Designing a minibinder for the CRISPR protein Csm2

The site we are looking at on Csm2, a CRISPR system Cms protein from Bacteroidota, poses a problem of mixed chemistry. Alanines, tyrosines and other hydrophobic side chains lie among acidic and basic ones on a mostly helical surface. A binder has to cover the greasy parts while leaving the charges access to water or a suitable partner.

The target sequence, possibly a single domain, is: MKQTLEDMLSNGIKDLSALEDLGKDLKEIKTTQIRKFFGSMRQIQADFGNRSGEIIMLEPRLAYAKGKAKKESQPGLDKLYKSLSPLIKKIDNDKAKFDSFVRIVEAIVAYHKYYGGQE

Our 67-residue starting binder is: QEEEEEEEELDEALDDLYAILSGKIAMLRQAAKSPSPASRKVAQIWAEEIREDLRRYEKLRKRREQQ

Predicted structure:
């Protein structure tokens, strides 16, 4: 049985197979469609002490990216939203959980780039 | 007083980067265990990111030691 994303958030990533599967399933989307989400996430990570309160806003940024996407990309972005939204809610300003969340997203993106062939 | 604030900022930056490095190294080890060709490619990408983060860490540590 593959490790769940919630377990990765709480206990660290111990098996990459679920992240690879998710990245593969998202091959119809492009990282440019969620660029603001990535930018916000990286800005929070770079200044966690002052920006941890902004973590909760990552959820509406992802929902906005989904809502603006072309029809072909909406199923993939909806899957990404449904996968990440519960995790965002559980970070609760915990730095270790936020750092794990960042690693989860980065792994999904890395596998997505491999399977999608996109930058 | 300004020097103490700079030292605290450097210590925080070092701690943050150390945590990022530790997490990336753990992910690299997991990718190295996987037979997947995709995991082999992402391991190469993460190895490159780790090398760059190590250079940043060394620069910050050097600045901190000069304090």
């Amino acid at each position: 049985m593959k490790q769940t994303l919630e377990d990765m958030l709480s206990n660290g990533i111990k098996d990459l197979s679920a992240l690879e599967d998710l990245g593969k399933d998202l091959k119809e989307i492009k990282t440019t469609q969620i660029r603001k989400f990535f930018g916000s996430m990286r800005q929070i990570q770079a200044d966690f002490g002052n920006r941890s309160g902004e973590i909760i806003m990552l959820e509406p940024r992802l929902a906005y990216a989904k809502g603006k996407a072309k029809k072909e990309s909406q199923p993939g972005l909806d899957k990404l939203y449904k996968s990440l939204s519960p995790l965002i809610k559980k970070i609760d300003n915990d730095k270790a959980k936020f750092d794990s969340f960042v690693r989860i997203v980065e792994a999904i993106v890395a596998y997505h780039k491999y399977y999608g062939g996109q930058e | 007083q300004e020097e103490e604030e700079e030292e605290e900022e450097l210590d925080e930056a070092l701690d943050d980067l150390y945590a990022i490095l530790s997490g990336k190294i753990a992910m690299l080890r997991q990718a190295a265990k996987s037979p997947s060709p995709a995991s082999r490619k992402v391991a190469q990408i993460w190895a490159e990111e780790i090398r760059e983060d190590l250079r940043r860490y060394e620069k910050l540590r050097k600045r901190r030691e000069q304090q």

Every structure and every change in binding here is a computer prediction, and none is an experimental measurement.

The binder approaches with two helices joined by a loop. The first runs past the target's Q45, I13 and L16, and the second lies along its A107, A110, Y111 and Y114. Swaps always refer to the binder, and each trial is compared with the current lead, initially the starting design.

Trial 1. We begin with S36H and K41I. Binder S36, in the loop, hydrogen-bonds to target E20, while K41, in the second helix, rests against target Y114. The pair is predicted to bind far worse, and the model cannot place the variant reliably. Histidine may be too bulky, or branched isoleucine may suit the tyrosine poorly, but we cannot separate the two.

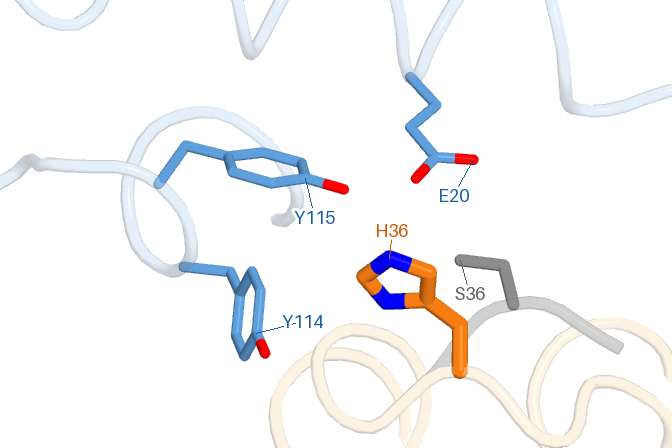
S36H near target E20, Y114 and Y115, with the old side chain gray, the new one orange and target residues blue. Only one of the repeated predictions is pictured each time, with dashes for its possible hydrogen bonds; a bond that most other predictions lack is treated as absent in the text.

Trial 2. Next come D16E and V42M. In the first helix, binder D16 forms a salt bridge with target K95; in the second, V42 sits against target A110 and Y111. The calculation disfavors the combination. Methionine keeps valine's contacts and adds target Y114, but glutamate loses the bridge and only grazes target Q45. Preserving a charge need not preserve the geometry of an ion pair.

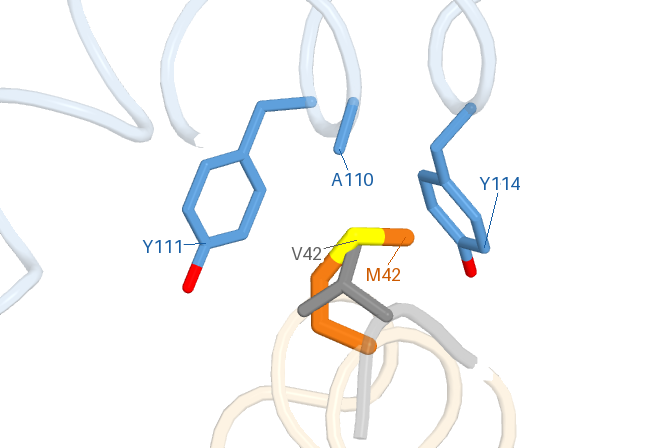
V42M with target A110, Y111 and Y114.

Trial 3. D16I replaces the partner of target K95, and S39D replaces a second-helix serine that hydrogen-bonds to target Y111. Together they are expected to reduce affinity sharply, and no trustworthy complex emerges. Isoleucine cannot form the salt bridge, and aspartate brings an acid near target E20; either could contribute.

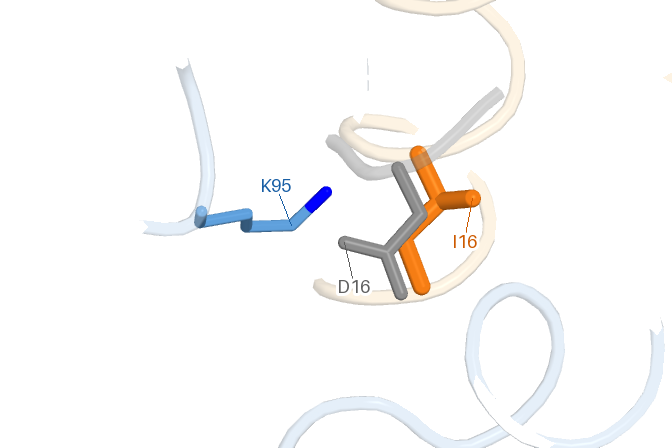
D16I laid onto the earlier design's pose, beside target K95.

Trial 4. A31V enlarges a first-helix alanine that just brushes target L16. This single swap is predicted to be strongly deleterious, leaving the binder's position uncertain. So light a contact hardly explains it. Perhaps space is tight, or valine, a poorer helix former, disturbs the binder's own structure.

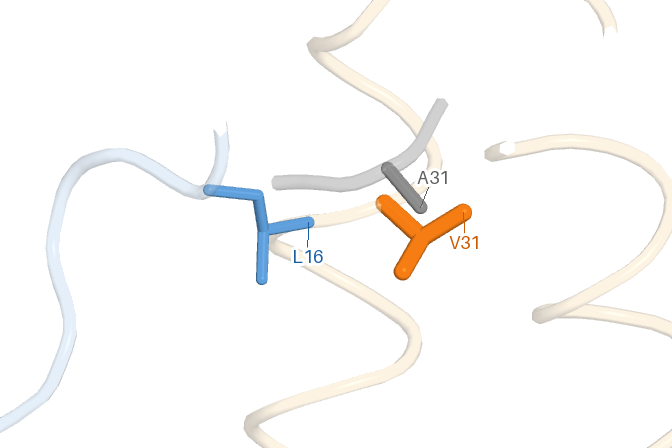
A31V beside target L16.

Trial 5. M27E changes a first-helix methionine nestled against target I13, R103 and A107. The variant is predicted to bind far worse, with no dependable placement. An arginine nearby might seem to invite an acid, but the other neighbors are nonpolar, and taking a carboxylate out of water there is probably too costly.

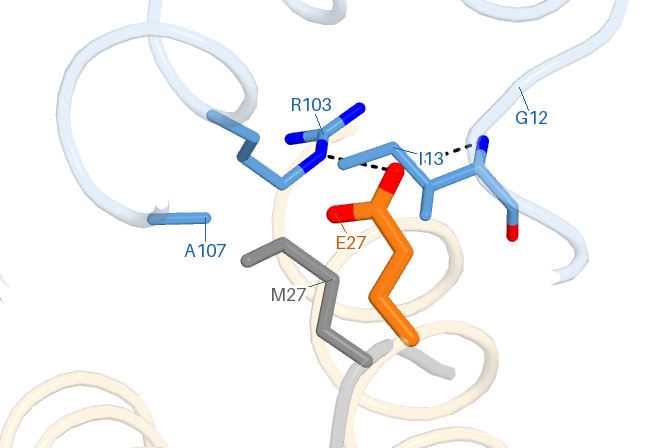
M27E among target G12, I13, R103 and A107.

Trial 6. Now we pair D16S with S39K, changing the residues that bridge to target K95 and hydrogen-bond to target Y111. The calculation strongly disfavors them and settles on no convincing arrangement. Serine gives up the charge, and lysine may be too long for its spot, though neither is tested alone.

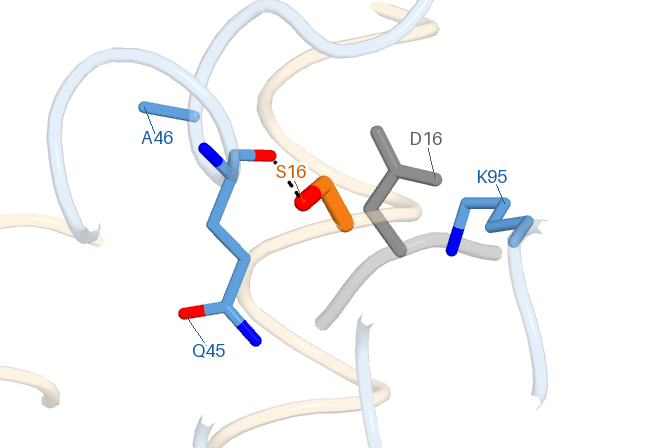
D16S with target Q45, A46 and K95.

Trial 7. The swaps are Q30M, where the first helix meets target K14 and L16, and W46V, where the second meets target L16 and A107. This is expected to reduce affinity. Methionine adds target I13, and binder E49 gains a salt bridge with target R42, but valine makes no lasting contact. Losing the ring's broad surface may outweigh those gains.

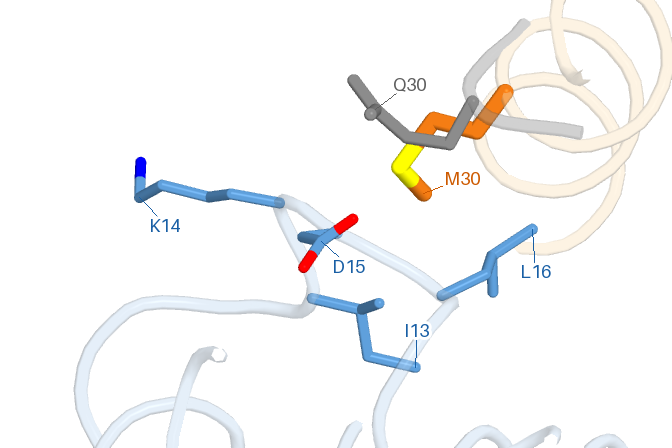
Q30M with target I13, K14, D15 and L16.

Trial 8. S34R changes a loop serine with no stable target contact, and K41F changes the lysine against target Y114. The pair is predicted to bind better and becomes the current lead. Phenylalanine touches target K113 as well as Y114, while arginine finds no regular partner. Binder M27 gains target L16, and binder S36 loses its hydrogen bond to target E20. A ring lying against a tyrosine and a lysine's hydrocarbon stem is a plausible benefit, though the swaps share the credit.

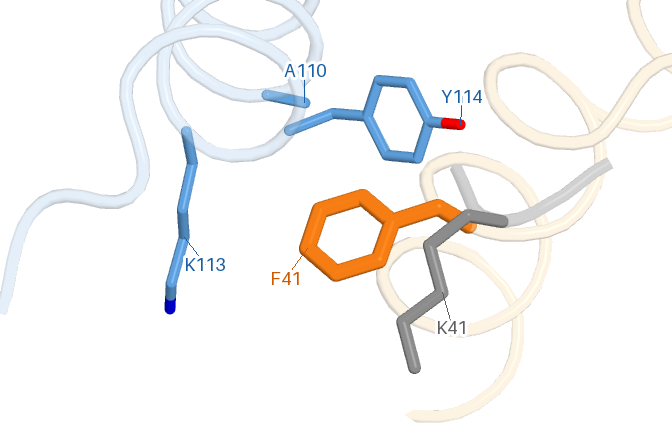
K41F with target A110, K113 and Y114.

Trial 9. We try E12Y, at a first-helix residue that skims target G49, with A38F, at a second-helix alanine tucked against target Y111, Y114 and Y115. The result is predicted to be highly deleterious, and the model offers no reliable complex. Phenylalanine may not fit among those rings, although the added tyrosine could also matter.

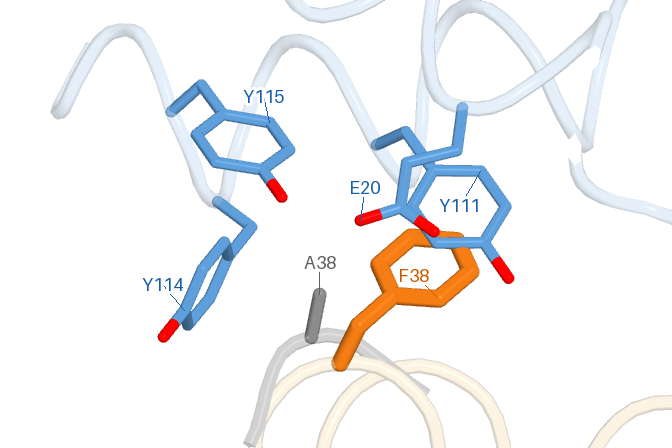
A38F laid onto the earlier design's pose, with target E20, Y111, Y114 and Y115.

Trial 10. W46F, on its own, trims the aromatic side chain lying against target L16 and A107. It is expected to enhance affinity, so we carry it forward. Phenylalanine keeps A107 and trades L16 for target E106. Binder R34 now touches target L16 and hydrogen-bonds to target S17, and binder E49 bridges to target R42. The smaller ring may let its neighbors settle while still reaching the surface, as valine did not.

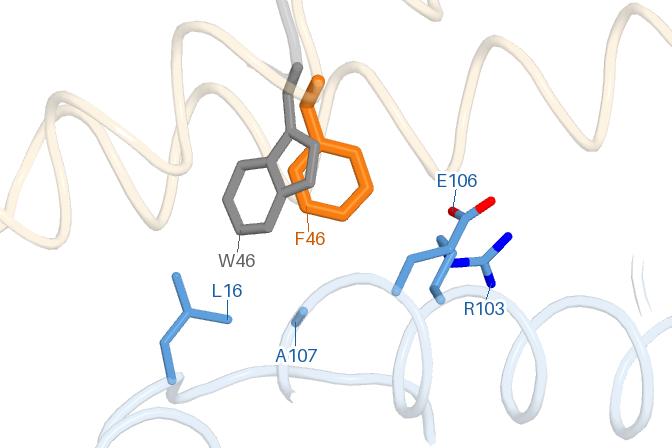
W46F with target L16, R103, E106 and A107.

Trial 11. Here are D16V and R34S. In the current lead, binder D16 simply leans against target K95, while R34 touches target L16, hydrogen-bonds to S17 and forms a salt bridge with E20. The variant is predicted to bind worse. Valine meets target A46 instead, and serine holds on to nothing. The arginine's lost interactions are a likely cost, though position 16 changes too.

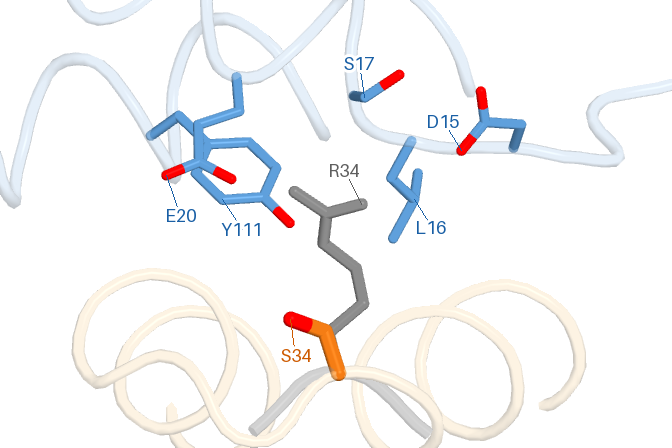
R34S with target D15, L16, S17, E20 and Y111.

Trial 12. F41L and V42T alter neighbors in the second helix, the first against target K113 and Y114, the second against target A110 and Y111. A large drop in affinity is expected, and the binding mode is unresolved. Removing a ring and introducing a hydroxyl could each weaken this hydrophobic patch.

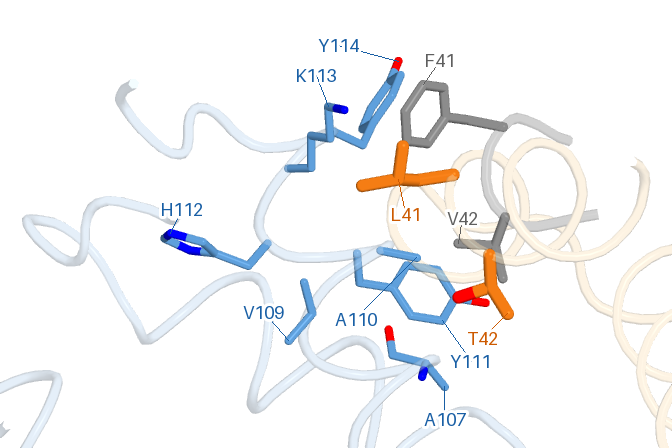
F41L and V42T laid onto the earlier design's pose, with target A110, Y111, K113 and Y114 among the residues drawn.

Trial 13. V42W changes only the valine against target A110 and Y111. The calculation disfavors it heavily and cannot position the binder with confidence. Valine sits close to the target helix, so tryptophan's double ring probably has too little room.

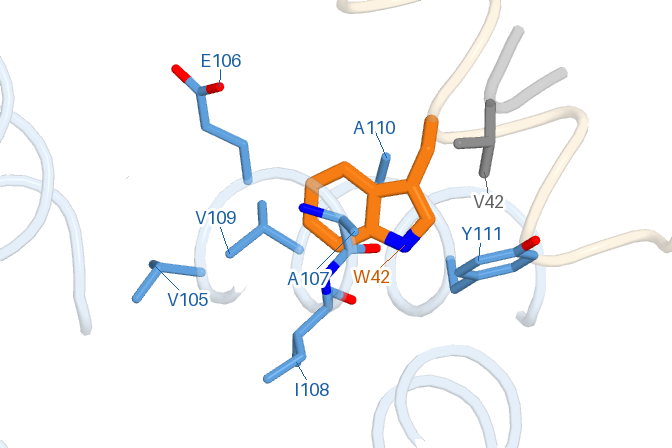
V42W laid onto the earlier design's pose, along target V105 to Y111.

Trial 14. R34N shortens the loop residue engaging target L16, S17 and E20, and A38F again enlarges the alanine beside target Y111, Y114 and Y115. Binding is predicted to be much worse, with no credible pose. Asparagine lacks arginine's reach and charge. Both A38F variants fare badly, which suggests crowding without isolating it.

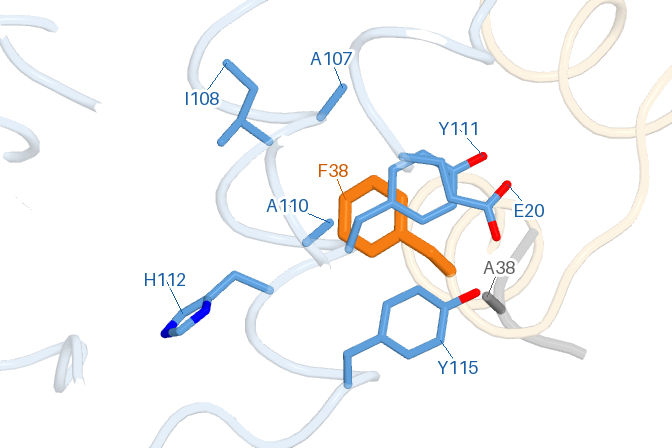
A38F laid onto the earlier design's pose, with nearby target residues including E20, Y111 and Y115.

Trial 15. S39D returns, at the serine hydrogen-bonded to target Y111, this time with I45V, at a second-helix isoleucine touching target A110. The pair is predicted to be beneficial and takes over as the current lead. Aspartate keeps the hydrogen bond despite sitting near the like charge of target E20. Valine keeps A110, which binder F41 now reaches too, perhaps through a closer fit. We cannot apportion the gain, but aspartate is tolerable in this setting, whatever its role in trial 3.

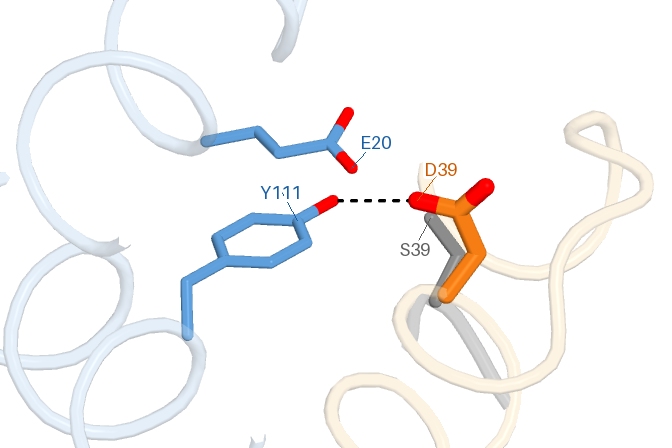
S39D with target E20 and Y111.

Trial 16. M27L exchanges one hydrophobic residue for another, at a position now touching target I13, L16 and R103. It is expected to reduce affinity. Leucine keeps I13 and R103 but misses L16, and binder F41 loses target A110. Methionine's longer, unbranched chain seems to follow this surface more closely.

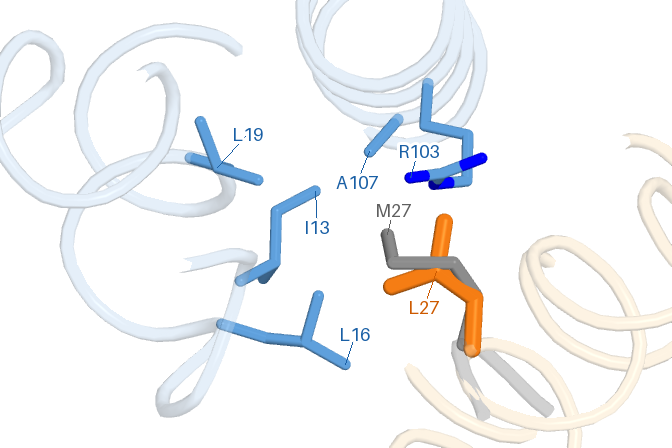
M27L with target I13, L16, L19, R103 and A107.

Trial 17. P35G changes a loop proline that has no persistent target contact, and F46W restores tryptophan where phenylalanine meets target E106 and A107. The variant is predicted to bind worse. Glycine makes no steady contact either, and tryptophan trades E106 for target L16. Binder D16 regains its bridge to target K95, but binder M27 loses target L16, R34 loses a bridge to target D15, and P37 leaves target Y114. This fits the earlier preference for phenylalanine, although a floppier loop may contribute.

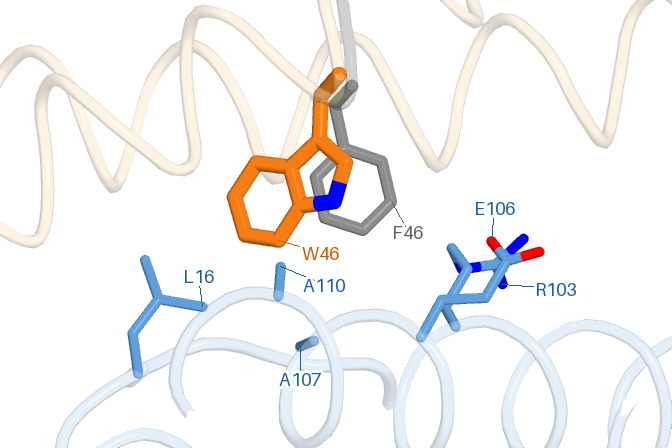
F46W with target L16, R103, E106, A107 and A110.

Trial 18. I20R changes a first-helix isoleucine against target Q45, and V42A shrinks the valine against target A110 and Y111. The calculation disfavors the pair. Arginine keeps Q45 and adds target D99, while alanine retains only Y111. Binder D16 and K24 gain salt bridges to target K95 and E106, and binder F46 shifts from E106 to A110. However, binder M27 loses target I13 and F41 loses target A110. The new ion pairs apparently do not repay the weaker hydrophobic contact.

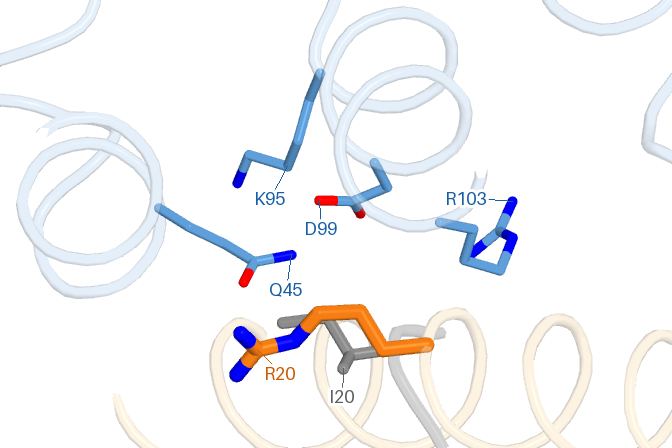
I20R with target Q45, K95, D99 and R103.

The best design overall is the one from trial 15, carrying S34R, S39D, K41F, I45V and W46F. It is predicted to bind far better than the starting design, and its modelled interface is confident.

Its sequence is: QEEEEEEEELDEALDDLYAILSGKIAMLRQAAKRPSPADRFVAQVFAEEIREDLRRYEKLRKRREQQ

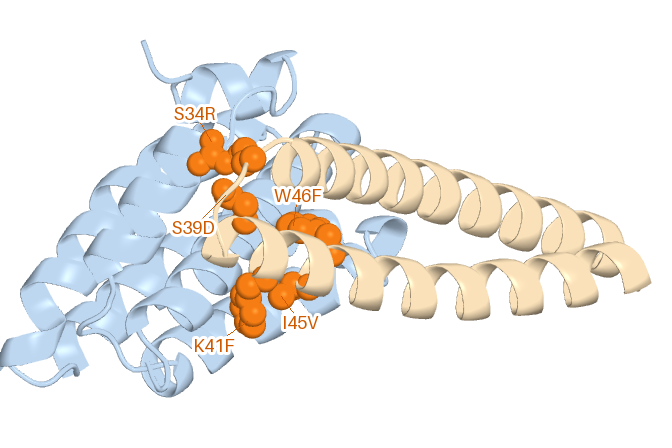
The whole final complex, with the target pale blue, the binder pale orange and side chains that differ from the start as orange spheres.

So what does this target want? The predictions favor a closely fitted hydrophobic face along its helix from E106 to Y115. On the binder, that means a small alanine at 38 among the tyrosines, valine at 42 and 45 against target A110, and phenylalanine at 41 and 46. In the first helix, they favor methionine at 27, spanning target I13, L16 and R103, and alanine at 31.

Around that face, the favored design has a long, positive arginine at 34 reaching target D15, S17 and E20, a short hydrogen-bonding residue at 39 for target Y111, and glutamate at 49 for target R42. It retains binder D16, I20 and Q30, although these are only ever changed alongside other swaps.

The predictions argue against extra bulk at 31, 42 and probably 38, against an acid or leucine at 27, and against tryptophan or probably a small side chain at 46. Above all, they suggest we should avoid giving up a snug hydrophobic fit for the sake of extra salt bridges.